Nanobody design against a Veillonella OmpH-like domain protein

The target is an outer membrane protein, OmpH-like domain protein, from unclassified Veillonella: MKSMWKRMATGAMMVCALGLVAGCGSSEKVGVVNTEKLVQESQKAKDINKEMEAKQKEVTDRLAQVQGTQTEEQFQQTQLNAQQELQIYGQAKGKEFKAYVESNIQAVAKEKELTVVANDQAIVSGGIDITEDVLKKMNESASSGETSK

The starting nanobody, numbered sequentially like the target: QVQLVESGGGSVQAGGSLRLSCAASGSISSNYAMAWFRQAPGKGREGVAVIGSKPKYADAVKGRFTISQDNAKNTLYLQMNSLKPEDTAMYYCAAAEPLGLGGNVLEQFLYAYWGQGTQVTVSS

Folding the sequences together gives this model.
């Protein structure tokens, strides 16, 4: 069962497998990142949590102001609308955070010439831990107070 | 599209137990972080438990609540034991998309999918 592809692939891979090129298996650079730590310790996540708390308080205060002026049915509808408003707000903040983290991971990976970056939960052992480098870069950007929106 | 429906809420005396269920529809893989959140009247929504690569719990419920999942039935559970009046809240099931940021973290802004909630009331 030999094909032209097997012959060509076998020849090239046997050269690498024999170790005739010392750097064949050692040139790949894999980064690992603890994304849980980035969420828990980044200033960006703290700022988003503060914004989420402020939004929740704003909504809760509005509900309290109208509760005495609405029927039970009207208030239930107002509560449902408020819940939807909070969900949409939270989704937008989640997208903002994910984009922010991904951008900073990409920047660190480029600086360190990494081939790929994986979550540390997906790696049994090995890899270059970039968690603190990413966290530091994220915290430097957050302190700048980006307001271009 | 993921849809989440909670059930199993109700009224119970302090010290009692309830089991909440969350039926998920759509394609939910084992890589989705699934969590329970709760919101008491006049308070913000807070994380209760998450089941991603391993379970995590809020300090207030550790040792009393157990999160579990039945992947064959696409169902998330929350076993709540030794219930206290302070556990009174609307309980929500939530799921984070598998972009690697939501697993094992009880931050609500990381959860894209939410159920409508089920009420739990614990009387003293």
């Amino acid at each position: 069962m030999k094909s032209m592809w097997k012959r060509m692939a076998t020849g090239a891979m046997m050269v690498c497998a024999l170790g005739l090129v010392a750097g064949c298996g050692s040139s790949e650079k894999v980064g690992v990142v603890n994304t849980e730590k980035l969420v828990q310790e980044s200033q960006k996540a703290k700022d988003i949590n503060k914004e989420m708390e402020a939004k929740q308080k704003e909504v809760t205060d509005r509900l309290a102001q109208v509760q005495g002026t609405q029927t039970e049915e009207q208030f239930q509808q107002t509560q449902l609308n408020a819940q939807q408003e909070l969900q949409i707000y939270g989704q937008a903040k989640g997208k903002e955070f994910k984009a922010y983290v991904e951008s900073n991971i990409q920047a660190v990976a480029k600086e360190k010439e990494l081939t790929v970056v994986a979550n540390d939960q997906a790696i049994v052992s090995g890899g270059i831990d970039i968690t603190e480098d990413v966290l530091k870069k994220m915290n430097e950007s957050a302190s700048s107070g980006e307001t271009s929106k | 599209q993921v849809q989440l429906v909670e059930s199993g809420g109700g009224s119970v005396q302090a010290g009692g137990s309830l089991r909440l269920s969350c039926a998920a529809s759509g394609s939910i893989s084992s890589n989705y972080a699934m969590a329970w959140f709760r919101q008491a009247p006049g308070k913000g929504r807070e994380g209760v438990a998450v089941i991603g690569s391993k379970p995590k719990y809020a300090d207030a419920v550790k040792g009393r609540f157990t999160i579990s999942q039945d992947n064959a039935k696409n169902t998330l559970y929350l076993q709540m034991n030794s219930l206290k009046p302070e556990d009174t809240a609307m309980y929500y099931c939530a799921a984070a998309e598998p972009l690697g940021l939501g697993g094992n973290v009880l931050e609500q802004f990381l959860y894209a999918y939410w159920g409508q909630g089920t009420q739990v009331t614990v009387s003293s």

All structures here are computed, and each effect on binding comes from calculation rather than experiment.

Problem. The starting nanobody is the first reference, the best design so far. Do K to S at position 56 in CDR2, with L to V at 99, V to Y at 105 and L to Y at 110 in CDR3, make association less stable?

Solution. Yes, it is predicted to become far less stable, and the variant cannot be placed reliably. In the reference, K56 forms a salt bridge with target E36, V105 and L110 rest against target V39, and L99 grazes target K98. Serine cannot keep the bridge and the tyrosines may crowd V39, but their effects cannot be separated.

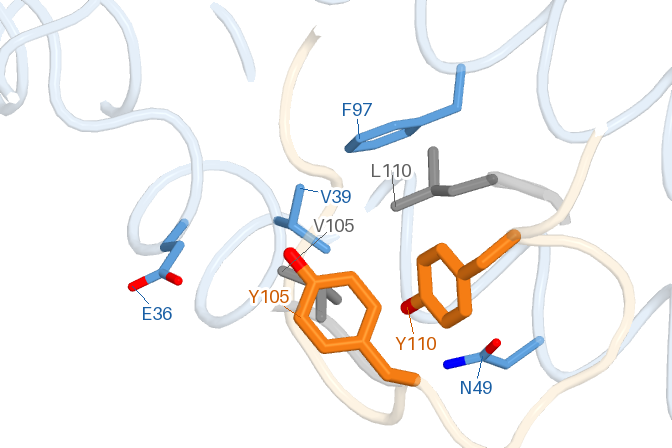
V to Y at 105 and L to Y at 110 near target E36, V39, N49 and F97, with old side chains gray, new ones orange and target residues blue. These views use one predicted model apiece and draw its polar contacts as dashes; the discussion ignores those that don't recur across predictions.

Problem. Do S to Y at position 53 in CDR2, with L to Y at 101, G to E at 103 and F to L at 109 in CDR3, compromise binding?

Solution. Yes, predicted binding is worse. The pose shifts, and binder G100 loses its backbone hydrogen bonds to target T35 and N119. Y101 trades target K98 and V101 for E102, I105 and a backbone bond to N119. The smaller L109 keeps target A45, I48, N49 and F97 but loses M52, perhaps filling this largely hydrophobic helical pocket less well. Y53 and E103 make no lasting contact.

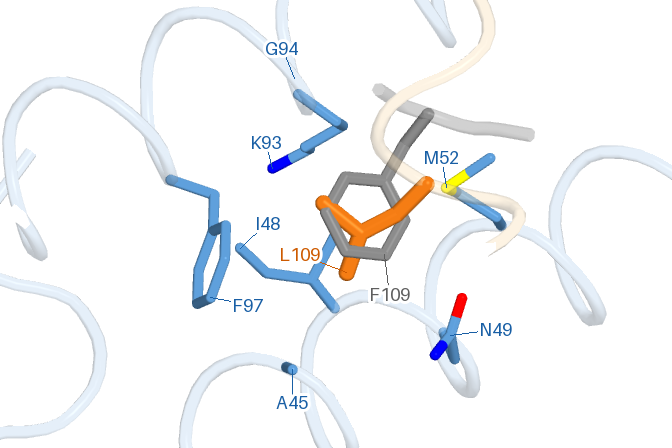
F to L at 109 among target A45, I48, M52 and F97.

Problem. How is the favourability of binding affected by K to Y at position 56, A to R at 58, V to F at 105 and F to N at 109?

Solution. It drops sharply in the prediction, with no dependable pose. Likely costs include losing K56's bridge to target E36 and putting a small polar amide in the pocket that F109 filled. Binder A58, in CDR2, had no stable contact to lose.

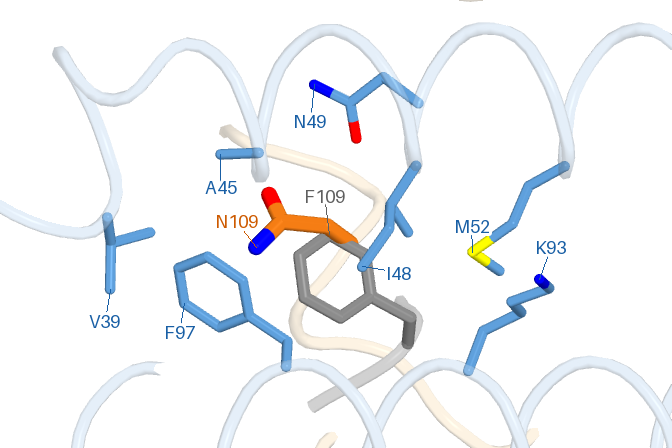
F to N at 109 near target A45, I48, M52 and F97.

Problem. Does the nanobody bind better with V to D at position 105, Q to K at 108 and F to L at 109?

Solution. No, it is predicted to bind far worse, and its placement is uncertain. Binder V105 lay against target E36 and V39, where aspartate could face both repulsion and a nonpolar neighbour. The other changes replace residues that touched target M52 and may share the blame.

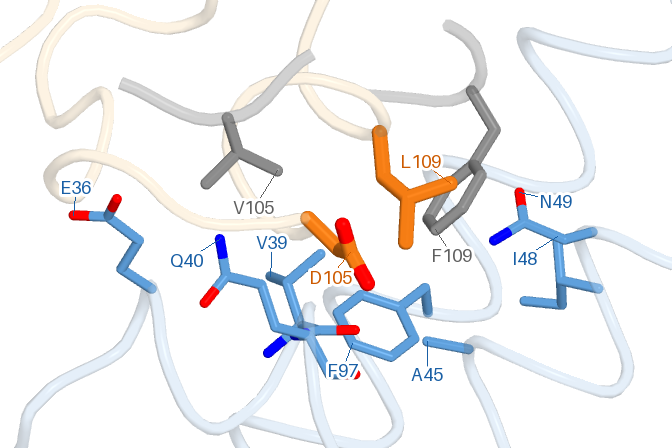
V to D at 105 and F to L at 109, overlaid on the reference pose near target E36, V39 and F97.

Problem. Does E to K at position 107, in CDR3, weaken or strengthen association?

Solution. Neither, as modelled binding is about the same. E107 lay against target V39 and hydrogen-bonded to N49, whereas K107 only brushes N49, and binder F109 loses touch with N49 too. These contacts appear to contribute little. The reference stays.

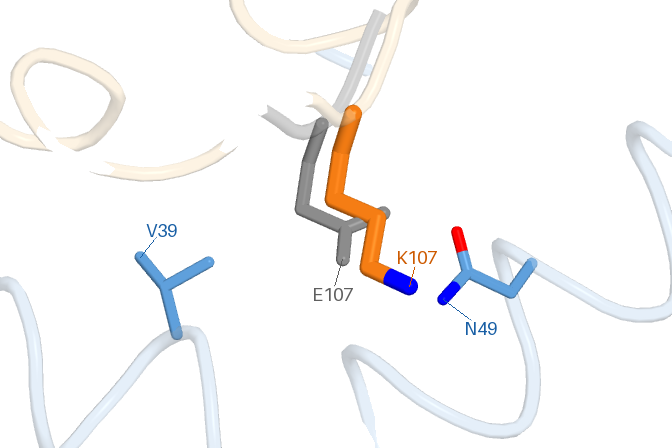
E to K at 107 beside target V39 and N49.

Problem. Do E to Q at position 97, L to V at 101 and E to D at 107, all in CDR3, make association less stable?

Solution. Yes, computed stability falls greatly, and no convincing pose emerges. Binder L101 lay against target T35, K98 and V101, E107 bonded to target N49, and E97 had no lasting contact. Shorter side chains might lose reach, but the contacts do not explain so large a fall from such mild changes.

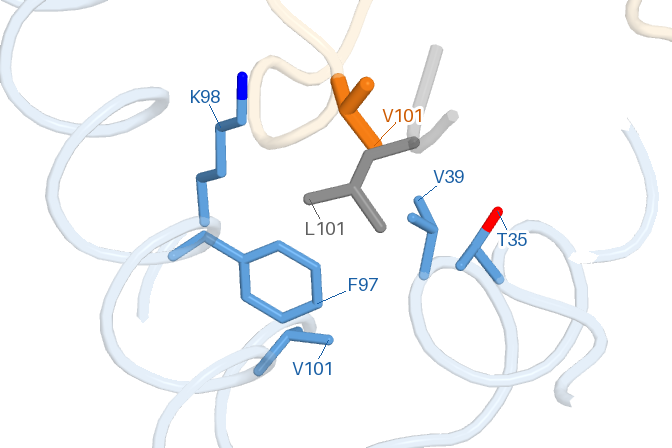
L to V at 101 near target T35, K98 and V101.

Problem. Does A to D at position 112, in CDR3, compromise binding?

Solution. No, it is a predicted improvement. A112 offered a backbone hydrogen bond to target Q91, while D112 forms a salt bridge with K98 on the same target helix. Binder N104 also settles against target E36. The new charge pair probably outweighs the loss of binder G100's backbone bonds and of F109's contact with target N49. This variant becomes the reference.

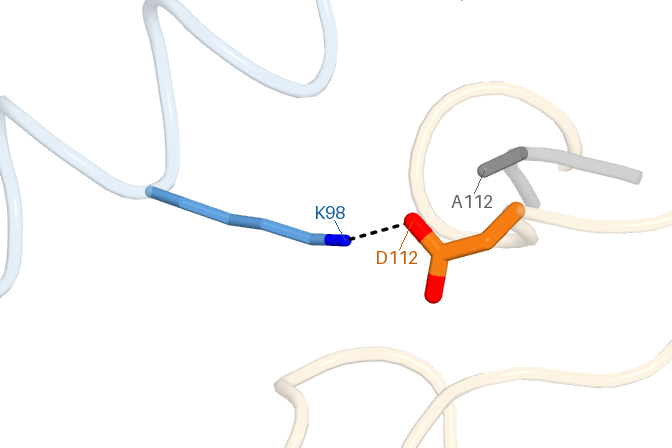
A to D at 112 beside target K98.

Problem. How is the favourability of binding affected by L to S at position 101, E to K at 107 and F to W at 109?

Solution. It is predicted to go up. W109 keeps target A45, I48 and F97, reaches M52 and G90, and hydrogen-bonds to N49, as an indole can and a phenyl ring cannot. Binder framework residue R45 gains a hydrogen bond to target Q87. Meanwhile S101 gives up leucine's hydrophobic packing, and K107 only skims target N49. Tryptophan is a plausible source of the gain, though this variant does not isolate it. All three changes enter the reference.

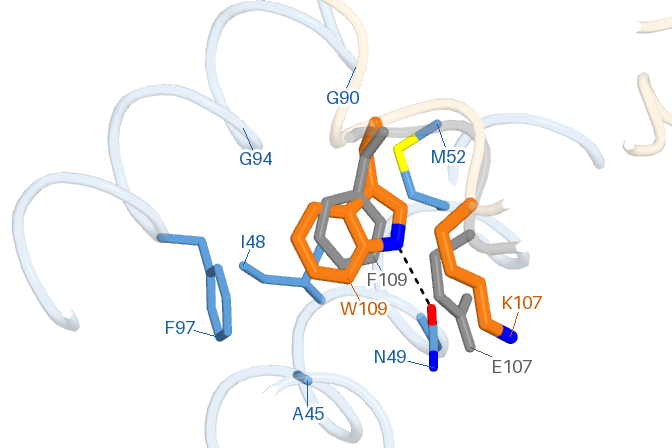
F to W at 109 and E to K at 107 near target I48, N49, M52 and F97.

Problem. Does the nanobody bind better with L to K at position 99, G to Y at 102 and Y to Q at 111, all in CDR3?

Solution. No, modelled binding is far worse, without a trustworthy pose. Binder L99 rested on target K98, which a lysine could repel. G102 lay lightly against target T35 and E36, where tyrosine may not fit, and Y111 only grazed target Q91. No single cause can be assigned.

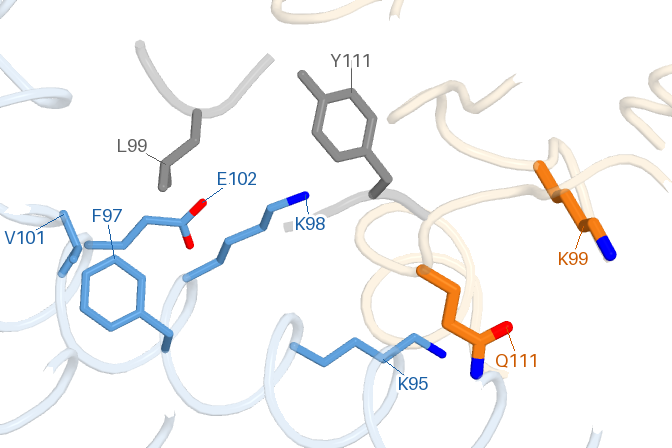
L to K at 99 and Y to Q at 111, overlaid on the reference pose near target K95, K98 and V101.

Problem. Does W to F at position 109 weaken or strengthen association?

Solution. It greatly weakens the predicted association. Phenylalanine still meets target A45, I48, M52 and F97, but loses G90 and the hydrogen bond to N49, and binder R45 lets go of target Q87. This lone change suggests that the present loop relies on the indole's size and hydrogen bonding, although earlier references managed with phenylalanine.

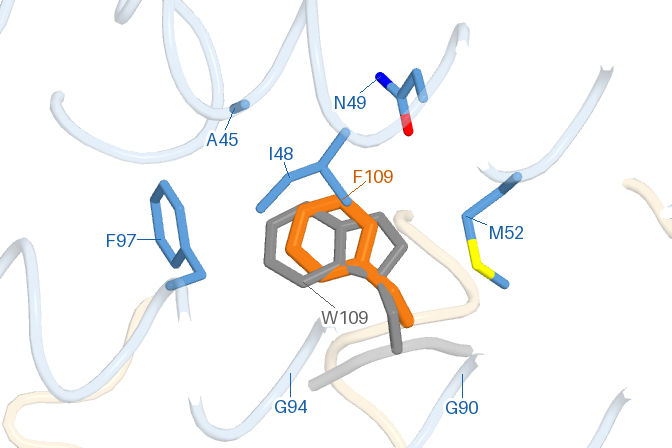
W to F at 109 among target I48, N49, M52, G90 and F97.

Problem. Do G to P at position 100, S to R at 101, W to F at 109 and D to A at 112 make association less stable?

Solution. Yes, far less stable by prediction. F109 lacks the bond to target N49, A112 lacks the bridge to target K98, and binder framework residues R45 and Y92 lose hydrogen bonds to target Q87 and Q83. Light contacts from P100, and R101 lying against target N119, apparently cannot compensate.

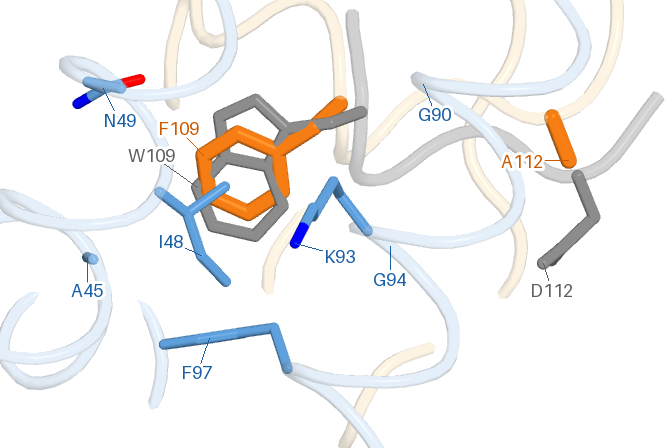
W to F at 109 and D to A at 112, with target I48, N49, G90 and F97.

Problem. Does W to V at position 109 compromise binding?

Solution. Yes, severely in the model, which finds no reliable pose. Valine is hydrophobic but probably too short to span the pocket from target A45 to F97, and its side chain cannot hydrogen-bond to N49.

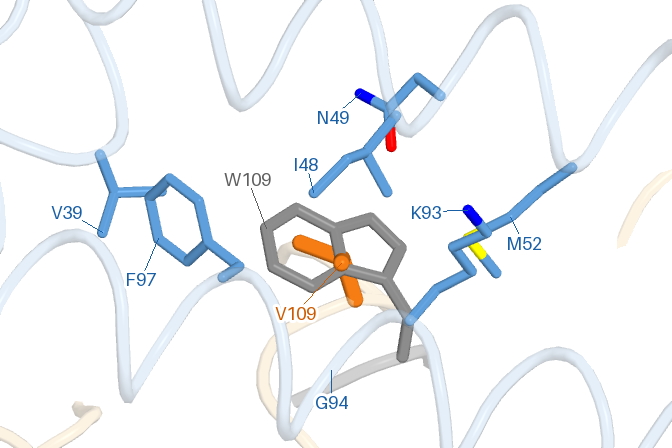
W to V at 109 near target I48, N49, M52 and F97.

Problem. How is the favourability of binding affected by S to A at position 53, G to S at 102, N to Q at 104 and W to K at 109?

Solution. Computed favourability plunges, and the pose is uncertain. The first three changes affect only faint contacts with target Q121, T35 and E36. The likeliest cause is the exchange of W109's broad ring for a flexible, charged chain at a mostly nonpolar site.

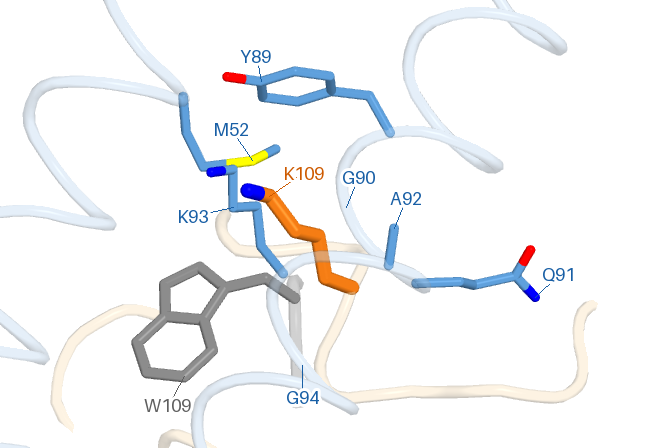
W to K at 109, overlaid on the reference pose near target M52, G90 and G94.

Problem. Does the nanobody bind better with S to A at position 101, G to V at 102, W to F at 109 and D to A at 112?

Solution. No, it is expected to bind far worse. Again the bond to target N49, the bridge to K98 and the framework's bonds to Q83 and Q87 disappear. Binder A101 and V102 merely brush target T35 and N119, which seems to offer little in return.

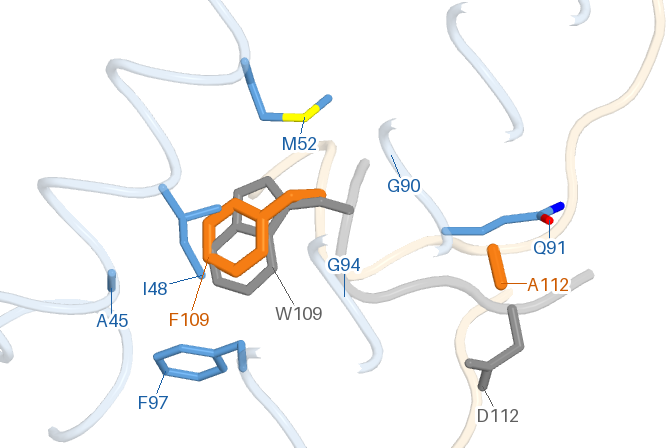
W to F at 109 and D to A at 112, with target M52, Q91 and F97.

Problem. Do S to L at position 101, L to F at 110 and D to A at 112 weaken or strengthen association?

Solution. They weaken it in the prediction. Binder L101 only grazes target T35 and E36, and F110 rests on V39 just as leucine did. A112 keeps the backbone bond to target Q91 but not the bridge to K98, a probable cost, and binder R45 loses its bond to target Q87.

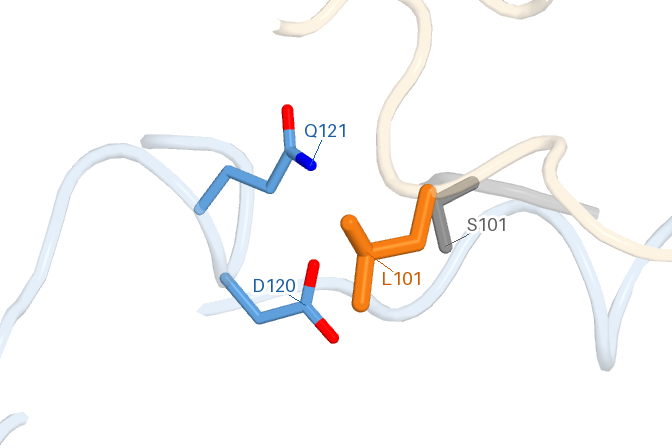
S to L at 101 near target D120 and Q121, with the reference binder overlaid on the new pose.

Problem. Does L to R at position 110 make association less stable?

Solution. Yes, predicted stability is far lower. Arginine still lies against target V39, but the salt bridges from binder K56 to target E36 and from D112 to K98 vanish, as does V105's packing on E36. A positive charge near target K98 may unsettle the surrounding interface.

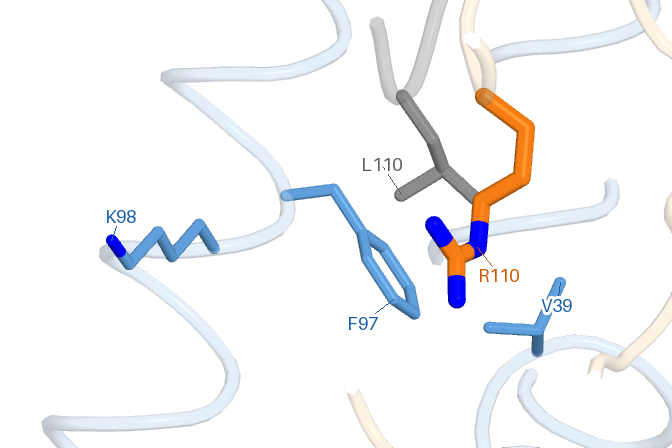
L to R at 110 near target V39, F97 and K98.

Problem. Do P to T at position 55 in CDR2, with P to E at 98, L to F at 110 and Y to M at 111 in CDR3, compromise binding?

Solution. No, they improve predicted binding. Where L110 met only target V39, F110 also lies against T35, F97 and K98 and makes a backbone hydrogen bond to K98. Binder S53 packs against target Q121, though Y92 loses its bond to Q83. T55 and E98 make no lasting contact, and M111, like the tyrosine, only grazes target Q91. F110 reached only V39 in an earlier variant, so its fit may depend on D112 or on replacing the prolines. All four changes enter the reference.

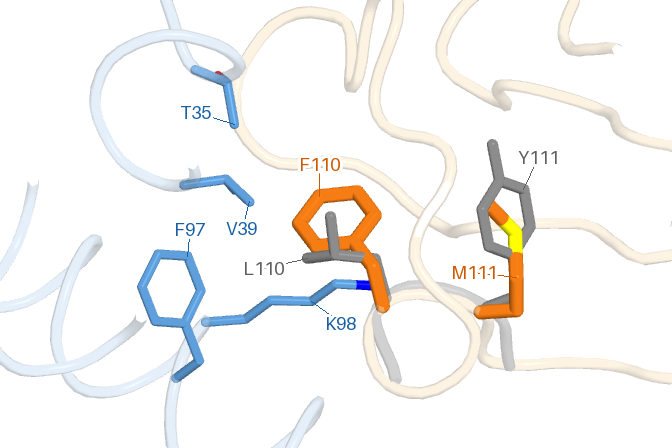
L to F at 110 and Y to M at 111, with target T35, V39, F97 and K98.

Problem. How is the favourability of binding affected by W to G at position 109?

Solution. It falls steeply in the calculation, and no credible pose remains. Here W109 contacts target V39, A45, I48, M52, G90 and F97, hydrogen-bonds to N49 and pairs its backbone with G94. Glycine removes the whole side chain, presumably emptying the pocket and loosening the loop.

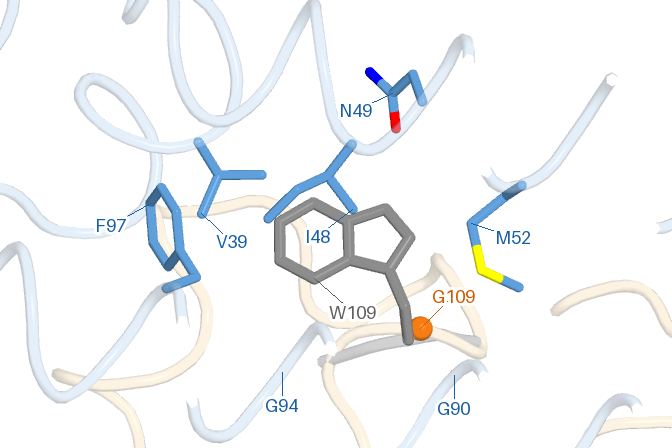
W to G at 109, overlaid on the reference pose near target I48, N49, M52 and F97.

The best design overall is the current reference, with T55, E98, S101, K107, W109, F110, M111 and D112. It has a confidently modelled interface and is predicted to bind far better than the start: QVQLVESGGGSVQAGGSLRLSCAASGSISSNYAMAWFRQAPGKGREGVAVIGSKTKYADAVKGRFTISQDNAKNTLYLQMNSLKPEDTAMYYCAAAEELGSGGNVLKQWFMDYWGQGTQVTVSS

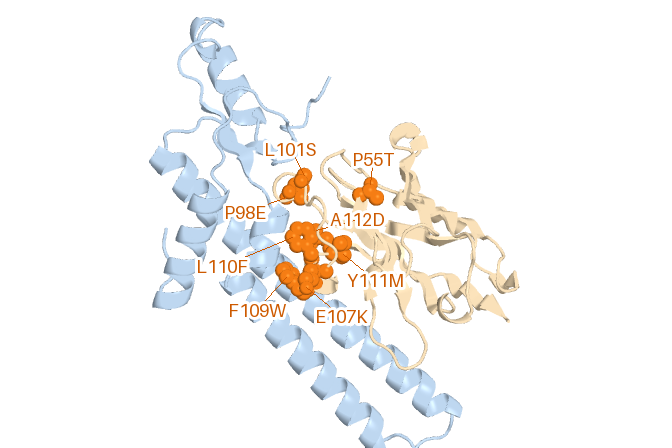
The final complex, with the target pale blue, the binder pale orange and side chains that differ from the start as orange spheres.

For this target, the predictions favour a CDR3 anchored by tryptophan at position 109, filling the pocket between the target's helices and hydrogen-bonding to N49. They favour a hydrophobic residue at 110 against target V39, with phenylalanine reaching F97 in the best design, and aspartate at 112 opposite target K98. That design also keeps K56 paired with target E36, nonpolar L99 and V105 against target K98 and V39, and framework R45 and W114 against target Q87, although none of these was changed alone. Position 107 tolerates either charge in the starting design. The predictions argue against smaller side chains at 109, arginine at 110 and giving up the salt bridge from 112.